# Designing a minibinder for a helical site on a Microcystis phosphopantetheine-binding protein

The site posed the problem of covering exposed hydrocarbon without stranding the polar groups mixed in with it. Leucine, isoleucine, valine and phenylalanine side chains lay on a mostly helical surface among serines, a histidine and arginines, so a partner had to fit the greasy patches while leaving those groups hydrogen-bonded or open to water. The target was a polyketide synthase-like phosphopantetheine-binding domain-containing protein from Microcystis aeruginosa, and the binder was a helical protein of 83 residues.

Target sequence: MESFQLSPNGKVDRKVLPIPDKNPLSLTENYVAPRTAIEEVLAVIWAEILEVERVGIEDDFFLLGGHSLKAIQLISKIRQTLEIEISVRQLFNHSTISQLTQVMIKLVGNEGLLNEIAVTVQEISQLSPEEVQALLSQS

Starting binder: PPPFSEEEREFLEDLRGGGEGFPSPMMAYTQLLEGVYFRMEDPRDKERLLRHAEAYDRMPEEEQKREYRRLGEEFLEEERRRQ

Predicted structure:
């Protein structure tokens, strides 16, 4: 099924709502860039799920167009990428990257460890398919 | 699929009853999705559920409230039939 048939929505939303504009200033007036590896990883995941060019760490997931579907996709992607189990209630109560990061630090129990996990994710995401295959072949 | 745990069943009963403690229809429905989506094994069932979520997100709020109550009852009834 092509969920993007409605994502013209995108369609109406593109015309009247907080429309993703080629000018980043019109997306958010108070863009705050990621400051840590975990914030960078989450910003990439959020931008992918929300289908926007970039996400600041103080941007609210639901104000950027997050709904029930995208919330489940976000939680699923976080579990897949970071192996951290975020609940729906946690996302609704901590709906910015900065807030959710604080929840994740508590779940992992160590901010340094969380950022080491994030650095590893970033390093793997920069590998070419050939490099990933070579790495898997070492074992 | 595995039967619902006691906590999951209590959640579905609350959802069916209108969910006084839920902050919004979107949160109530998304919690329903969390409880069901990740326990599904068949990718086609998961895709159907996500398609329902797309439709749900477009419903007016009063329709959303009726829908999640209906879904709470439907999932509890389906579990009874499997036992």
């Amino acid at each position: 099924m092509e969920s993007f048939q409605l994502s013209p929505n995108g369609k109406v939303d593109r015309k009247v709502l907080p429309i993703p504009d080629k000018n980043p200033l019109s997306l958010t007036e108070n863009y705050v860039a990621p400051r840590t590896a975990i914030e960078e990883v989450l910003a990439v995941i959020w931008a992918e799920i929300l289908e926007v060019e970039r996400v600041g760490i103080e941007d609210d997931f639901f104000l950027l167009g997050g709904h029930s579907l995208k919330a489940i996709q976000l939680i699923s992607k976080i579990r897949q990428t970071l192996e951290i189990e975020i609940s729906v209630r946690q996302l609704f109560n901590h709906s910015t990257i900065s807030q959710l990061t604080q929840v994740m630090i508590k779940l992992v129990g160590n901010e340094g460890l969380l950022n080491e996990i994030a650095v590893t994710v970033q390093e793997i995401s920069q590998l070419s398919p050939e490099e990933v295959q070579a790495l898997l072949s070492q074992s | 699929p595995p039967p619902f745990s006691e906590e999951e069943r209590e959640f579905l009963e609350d959802l069916r009853g209108g969910g006084e403690g839920f902050p919004s229809p979107m949160m109530a429905y998304t919690q329903l999705l969390e409880g069901v989506y990740f326990r599904m094994e068949d990718p086609r069932d998961k895709e159907r559920l996500l398609r329902h979520a797309e439709a749900y997100d477009r419903m007016p709020e009063e329709e959303q409230k009726r829908e999640y109550r209906r879904l709470g009852e439907e999932f509890l009834e389906e579990e009874r039939r499997r036992q």

No affinity measurements underlie this account: every structure and outcome is a computed prediction.

The binder's second helix ran across the site, from Met26 and Met27 on the target's Phe92 to Tyr37 on its Ile72 and Phe38 near its Arg79. The third helix rested on the target's Leu69 and supplied Asp57, which hydrogen-bonded to the target's Ser68 and the adjoining backbone. Each step applied replacements to the baseline, meaning the best binder so far, and was compared with it.

## The patches around the target's Phe92 and Leu69

Step 1 combined Met26Arg, Phe38Met and Asp57Leu, and was expected to hurt binding. The variant had no reliable placement on the target. In the baseline, Met26 lay against the target's Phe62, His67 and Phe92, and Phe38 covered its Ile75, Ser76 and Arg79. Arginine brought charge to a largely aromatic patch, methionine gave up a broad ring, and leucine could not reproduce the hydrogen bonds of Asp57. Any of these could have been responsible.

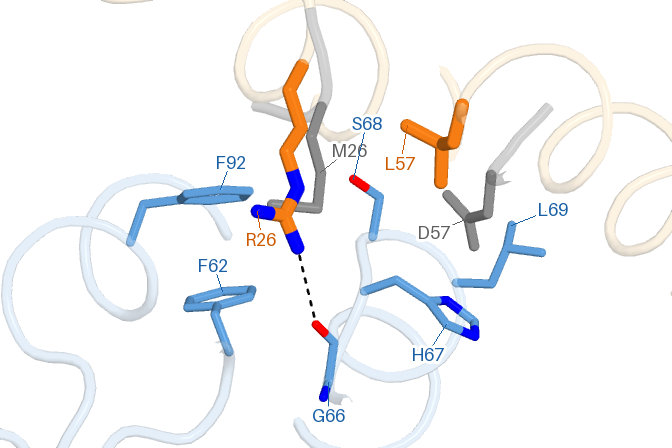
Met26Arg and Asp57Leu are shown with the target's Phe62, His67, Ser68, Leu69 and Phe92, with old side chains in gray, new ones in orange and target residues in blue. Each close-up shows one of several predicted models, with close polar atoms joined by dashes; the text counts only contacts that most of the models share.

Ser24Ile, Arg51Tyr and Glu54Val, made together in step 2, were predicted to hurt, and the complex became uncertain. The binder's Ser24 had only grazed the target's Phe92, Arg51 had no lasting contact, and Glu54 had leaned on the target's Leu69. Valine might seem a natural neighbor for leucine, but branching close to the backbone makes it less comfortable in a helix. Its effect could not be separated from the others.

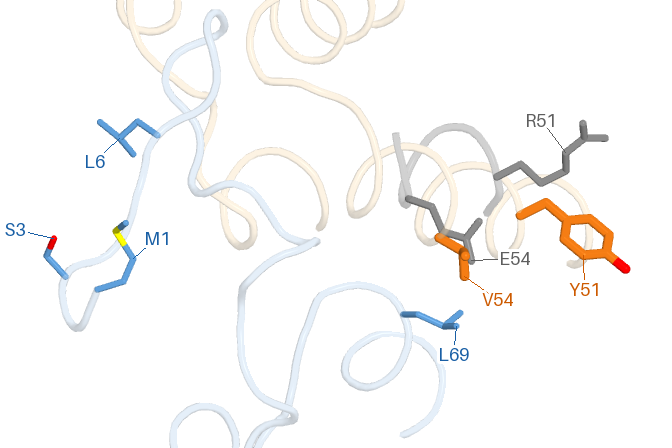
Glu54Val and Arg51Tyr appear with the target's Met1, Ser3, Leu6 and Leu69.

Step 3 introduced Met26Ile, Met27Leu and Tyr29Ser, with the expectation that binding would suffer. No dependable pose emerged. The binder's methionines had shared the target's Phe92, Met27 also reaching its Arg89, while Tyr29 lay against its Ser68. Branched side chains may have followed this surface less easily than flexible methionine, and serine removed most of the tyrosine's bulk.

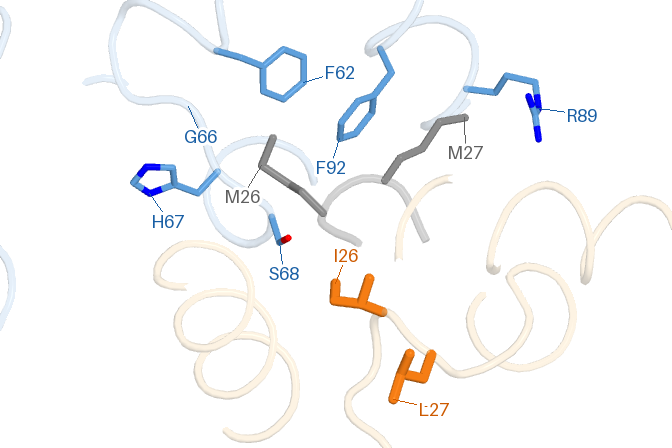
An overlay shows Met26Ile and Met27Leu with the target's Phe62, His67, Arg89 and Phe92.

In step 4, Ser24Met alone was expected to hurt. Although the binder's serine had scarcely reached the target's Phe92, replacing it left the docking unresolved. Both isoleucine and methionine had now appeared here in poorer variants, suggesting that this loop needed a small polar residue to shape the start of the second helix. The starting design remained the baseline.

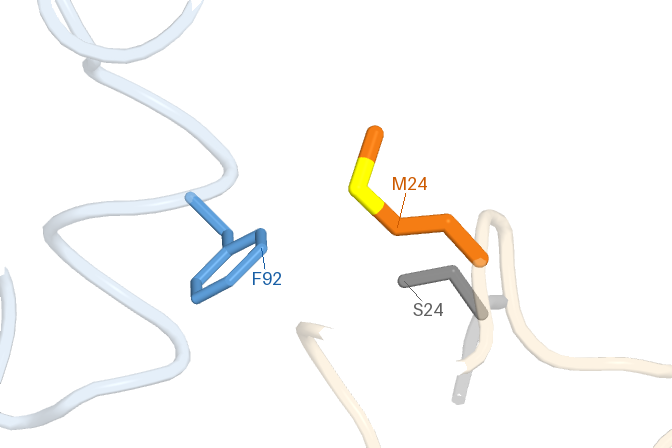
Ser24Met is drawn with the target's Phe92.

## The binder's first helix

Step 5, Glu13Arg, was expected to help binding greatly. Neither side chain made a steady contact with the target, yet the pose moved. The binder's Phe4 came to rest on the target's Asp60 and Leu63, its Glu8 also met Leu63, and its Met26 left the target's Phe62. Reversing a charge might have altered the binder's internal electrostatics or its long-range attraction to the target, but no direct contact explained the gain. Arg13 entered the baseline.

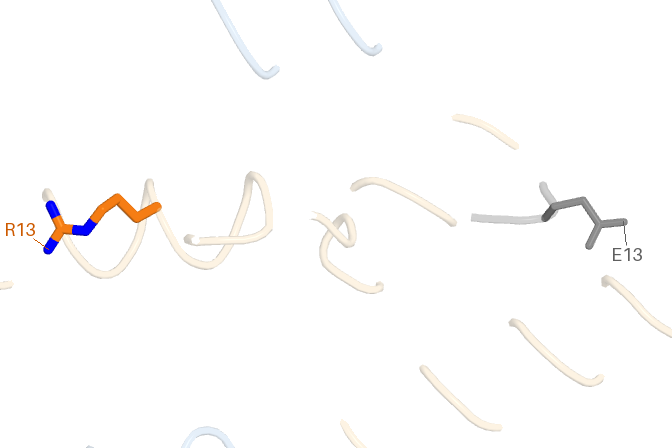
An overlay shows Glu13Arg, with no target residue near enough to be drawn.

## The third helix and its neighbors

Glu54Thr, the only replacement in step 6, was predicted to hurt badly. The binder's glutamate had touched the target's Leu69, and with threonine there was no credible pose. Threonine branches at the first side-chain carbon, like the valine of step 2. That shape may have disturbed the third helix or crowded its approach to the target.

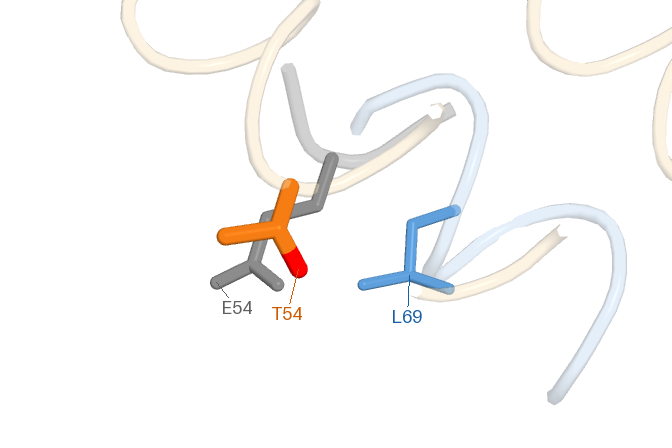
Glu54Thr is overlaid beside the target's Leu69.

For step 7, comprising Glu7Leu, Ala53Tyr and Glu62Asp, the predicted harm was also large. The binder could no longer be placed reliably. Of the original residues only Ala53 had contacted the target, at Leu69. A tyrosine ring may have been too large for a space filled by a methyl group, though the other replacements could have affected the fold.

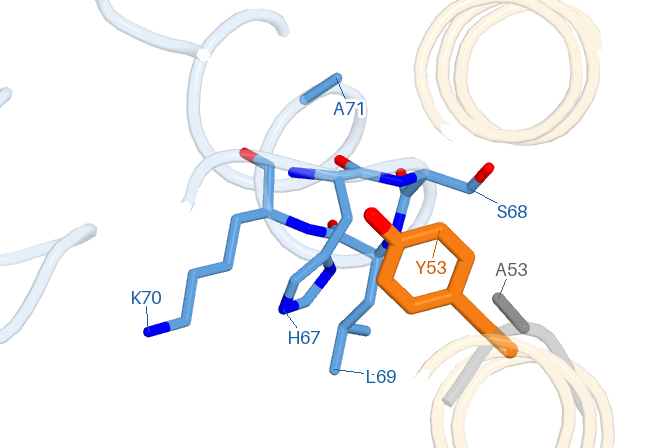
Ala53Tyr is overlaid near the target's His67, Ser68, Leu69, Lys70 and Ala71.

Step 8 joined Met27Tyr, Tyr37Ile and Ala53Phe, and was expected to hurt severely, again leaving no trustworthy complex. It put rigid rings where the binder's Met27 had met the target's Arg89 and Phe92 and where Ala53 had met its Leu69, and it removed the ring lying on the target's Ile72. Crowding at position 53 would fit both this step and the previous one, but neither isolated it. The baseline still differed from the start only by Arg13.

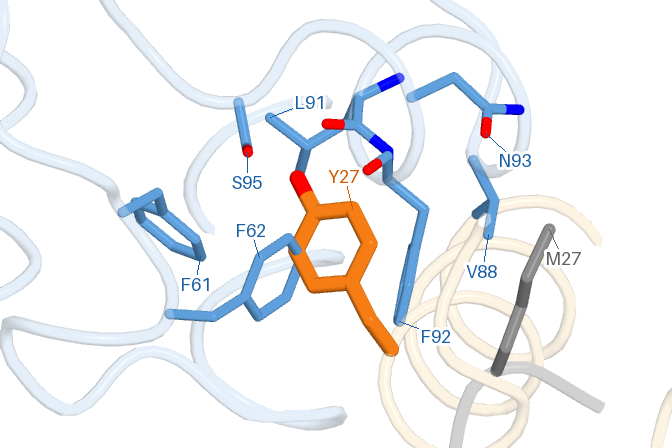
An overlay places Met27Tyr among the target's Phe62, Val88, Leu91 and Phe92.

## The surface at the target's Val88 and Arg89

Step 9 brought Gln31Phe, Gly35Leu and Glu54Ala, which together were expected to help. The binder's Gln31 had touched the target's Val88, and phenylalanine extended that contact to Arg89, whose long side chain can lie against an aromatic ring. Leu35 had no steady target contact, and Ala54 only brushed the target's Leu69, but both favor helix formation. The pose shifted, returning the binder's Met26 to the target's Phe62 and dropping the contacts that Phe4 and Glu8 had gained. Broader packing and steadier helices were both plausible causes, and all three replacements were carried forward.

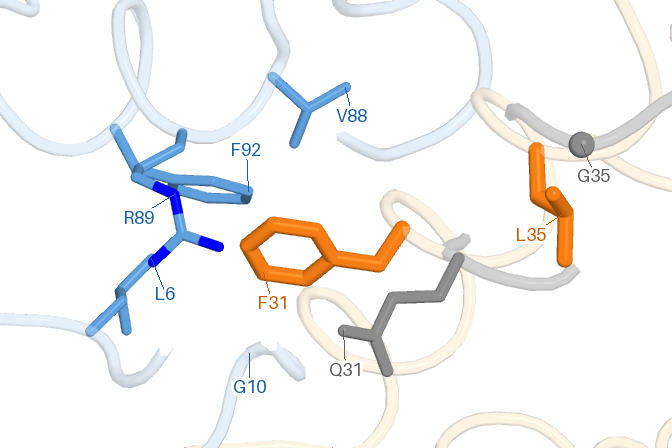
Gln31Phe and Gly35Leu appear in an overlay with the target's Val88, Arg89 and Phe92.

Pro2Arg, Tyr29Phe and Phe31Asp made up step 10 and were predicted to hurt. Position 2 stayed clear of the target, and Phe29 kept the tyrosine's contact with the target's Ser68. Asp31 traded packing on the target's Val88 and Arg89 for a salt bridge to Arg89. The binder also gained a salt bridge from Glu34 to the target's Arg79 and a contact from Thr30 to its Ile72. Exposed ion pairs compete with water, so these may have been poor compensation for the lost ring. The baseline kept Phe31.

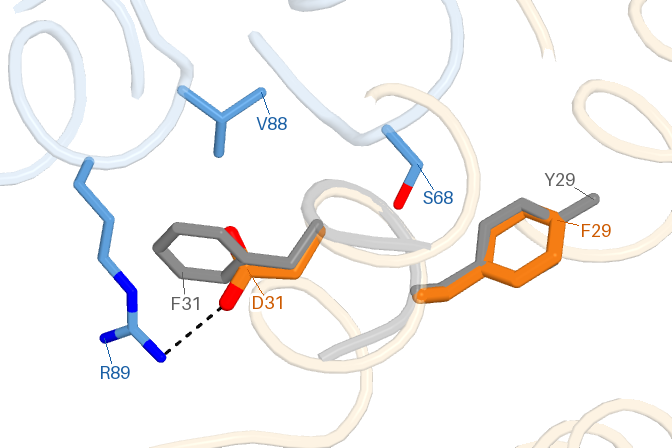
Phe31Asp and Tyr29Phe are overlaid with the target's Ser68, Val88 and Arg89.

## The binder's scaffold and the aromatic patch

In step 11, Gly21Ser, Tyr68Leu and Phe75Tyr were jointly expected to help. None of these binder positions contacted the target steadily, before or after. Serine could have restrained the loop preceding the second helix, and the other two could have adjusted how the fourth helix packed, but the interface contacts offered no explanation. All three joined the baseline.

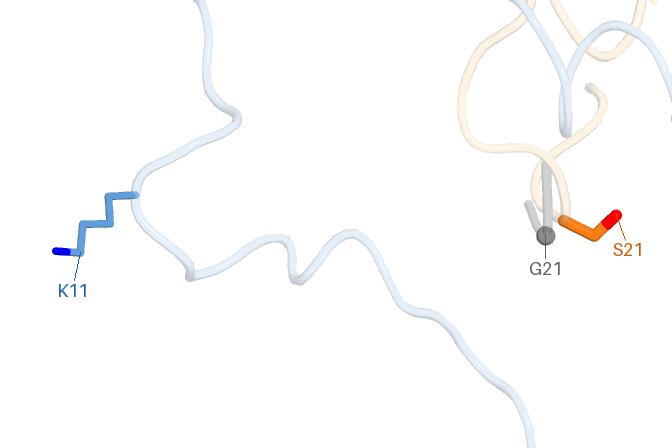
Gly21Ser is shown with the target's Lys11.

Step 12 applied Met26Leu, Phe31Val and Leu50Asn, and the prediction was that it would hurt considerably. Leu26 kept the target's Ser68 and Phe92 but lost its Phe62 and His67. Phe31 by now reached the target's Val88, Arg89 and Phe92, whereas valine reached only Val88. Asn50 still met the target's Leu69, though with a polar amide.

As the pose moved, the binder's Phe38 left the target's Ile75, Ala53 left its Leu69, and Asp57 lost the hydrogen bond to the Leu69 backbone. New contacts from the binder's Phe22 and Met27 to the target's Arg89, and from Thr30 to its Ile72, apparently did not make up the difference. The shorter side chains seemed to cover the site less well, and the variant was dropped.

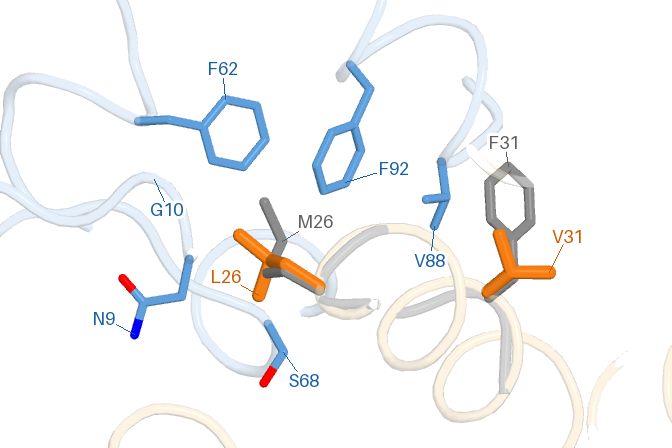
An overlay shows Met26Leu and Phe31Val with the target's Phe62, Ser68, Val88 and Phe92.

Leu71Ala, in step 13, was expected to leave binding essentially unchanged. This position in the binder's fourth helix had no steady target contact with either residue, so its bulk appeared unimportant to the interface. The baseline retained leucine.

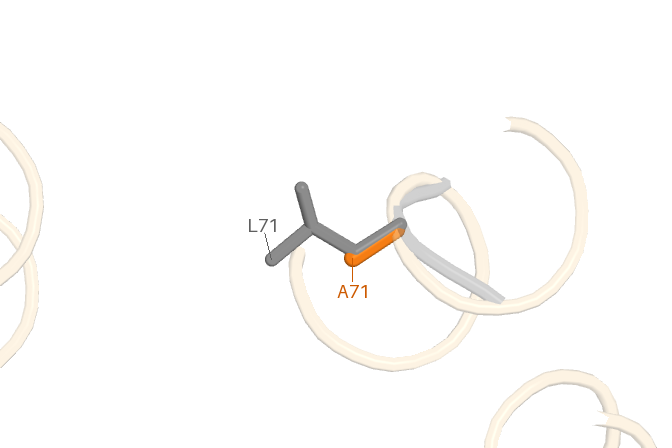
Leu71Ala is seen in an overlay, with no target residue close enough to include.

Little difference was likewise predicted for Asp14Glu in step 14. The replacement lengthened a first-helix side chain while preserving its charge, and neither form held a target contact. It was not adopted.

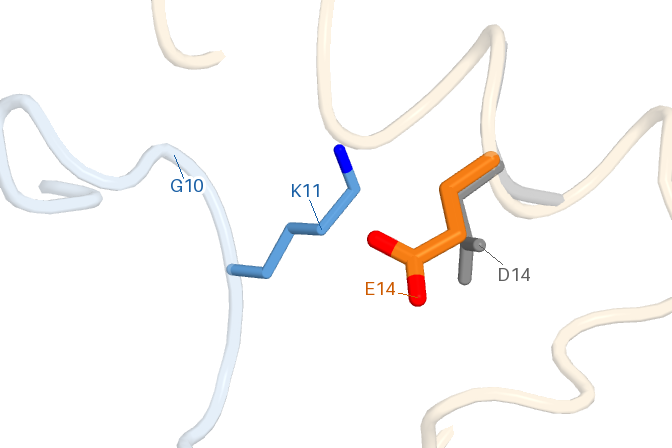
Asp14Glu is overlaid with the target's Gly10 and Lys11.

## The stretch between the target's Ile72 and Val88

Step 15 combined Met27Lys, Glu34His and Leu50Met, and was expected to hurt sharply. No well-defined pose remained. The binder's Met27 had rested on the target's Phe92 and Leu50 on its Leu69, while Glu34 both touched its Val88 and hydrogen-bonded to that residue's backbone. Histidine may have lacked the reach and geometry for that bond, and lysine added charge at a nonpolar contact.

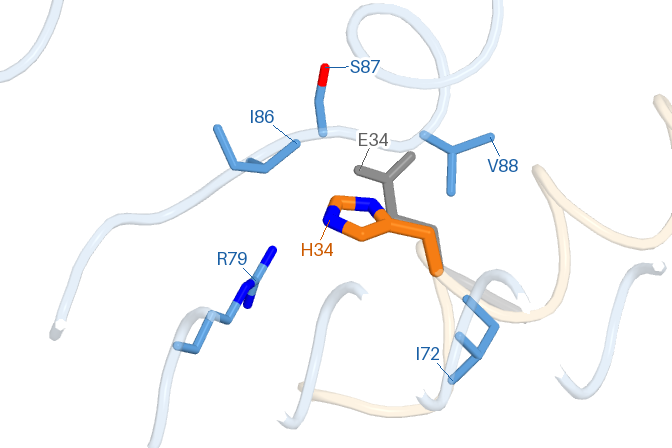
An overlay shows Glu34His with the target's Ile72, Arg79, Ser87 and Val88.

Heavy harm was predicted for Glu34Leu, Phe38His and Ala54Gly in step 16, where the docking was again uncertain. A leucine side chain could not accept the hydrogen bond from the target's Val88 backbone. Histidine was a smaller, more polar cover for the target's Ile72, Ile75, Ser76 and Arg79, all previously met by Phe38. Glycine gave up little contact with the target's Leu69 but could have loosened the third helix. The shares of the loss remained unknown.

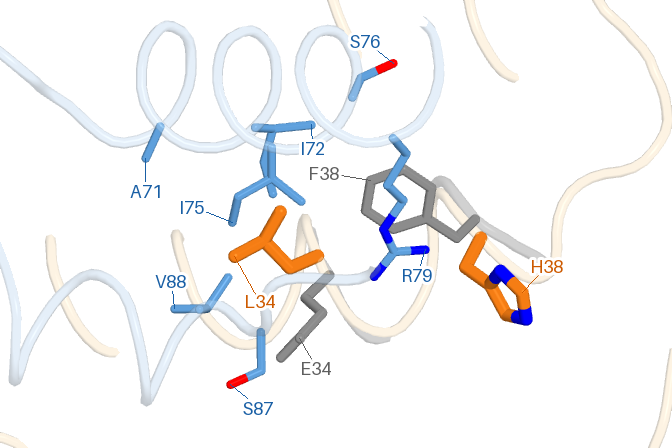
Glu34Leu and Phe38His are overlaid with the target's Ile72, Ile75, Ser76, Arg79 and Val88.

In step 17, Tyr37Ser by itself was expected to hurt a great deal. The binder's tyrosine had lain on the target's Ile72, and without it no convincing complex formed in the model. Serine was probably too short to cover that side chain. The isoleucine in step 8 had also belonged to a much poorer variant, consistent with a need for a broad ring here.

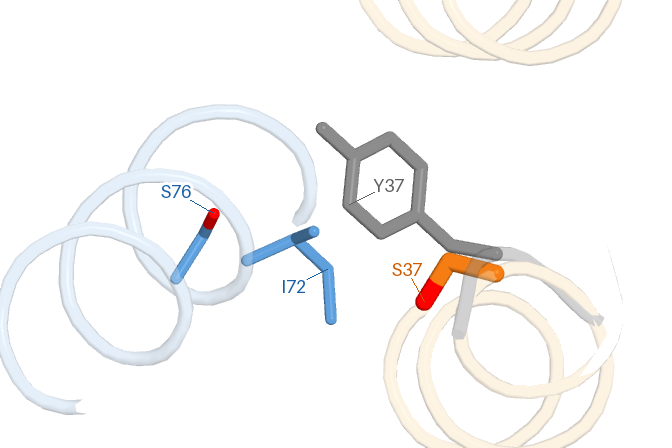
Tyr37Ser is overlaid beside the target's Ile72 and Ser76.

## The interface as a whole

The best design was the baseline established in step 11, carrying Glu13Arg, Gly21Ser, Gln31Phe, Gly35Leu, Glu54Ala, Tyr68Leu and Phe75Tyr. It was predicted to bind far better than the start, with a confidently modelled interface.

Final binder: PPPFSEEEREFLRDLRGGGESFPSPMMAYTFLLELVYFRMEDPRDKERLLRHAAAYDRMPEEEQKRELRRLGEEYLEEERRRQ

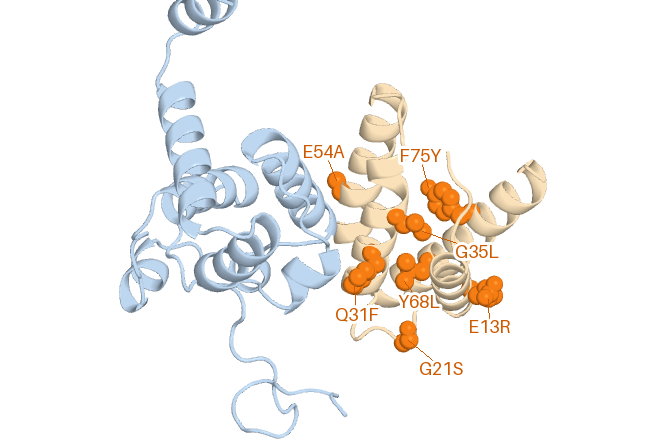
The whole final complex is shown with the target in pale blue, the binder in pale orange and the side chains that differ from the start as orange spheres.

The predictions favored a second helix bearing long or aromatic nonpolar side chains: Met26 and Met27 around the target's Phe92, Phe31 across its Val88, Arg89 and Phe92, Tyr37 on its Ile72, and Phe38 along the stretch from Ile72 to Arg79. The binder's Tyr29, Thr30 and Leu33 filled in around the target's Ser68. Carboxylates at binder positions 34 and 57 supplied hydrogen bonds to the target's backbone at Val88, Ser68 and Leu69. Next to that leucine, the preferred design had Leu50 and small, helix-forming alanines at 53 and 54. Arg13 was strongly favored despite making no steady target contact.

The clearest things to avoid, each isolated by a single replacement, were serine at binder position 37, threonine at 54 and methionine at 24. Evidence from combined replacements also argued, less firmly, against rings at 53, shorter or charged residues at 26, 27 and 31, removing the phenyl ring at 38, and losing either carboxylate. Overall, the predictions favored broad nonpolar coverage with the backbone hydrogen bonds intact over extra salt bridges at the edge of the site.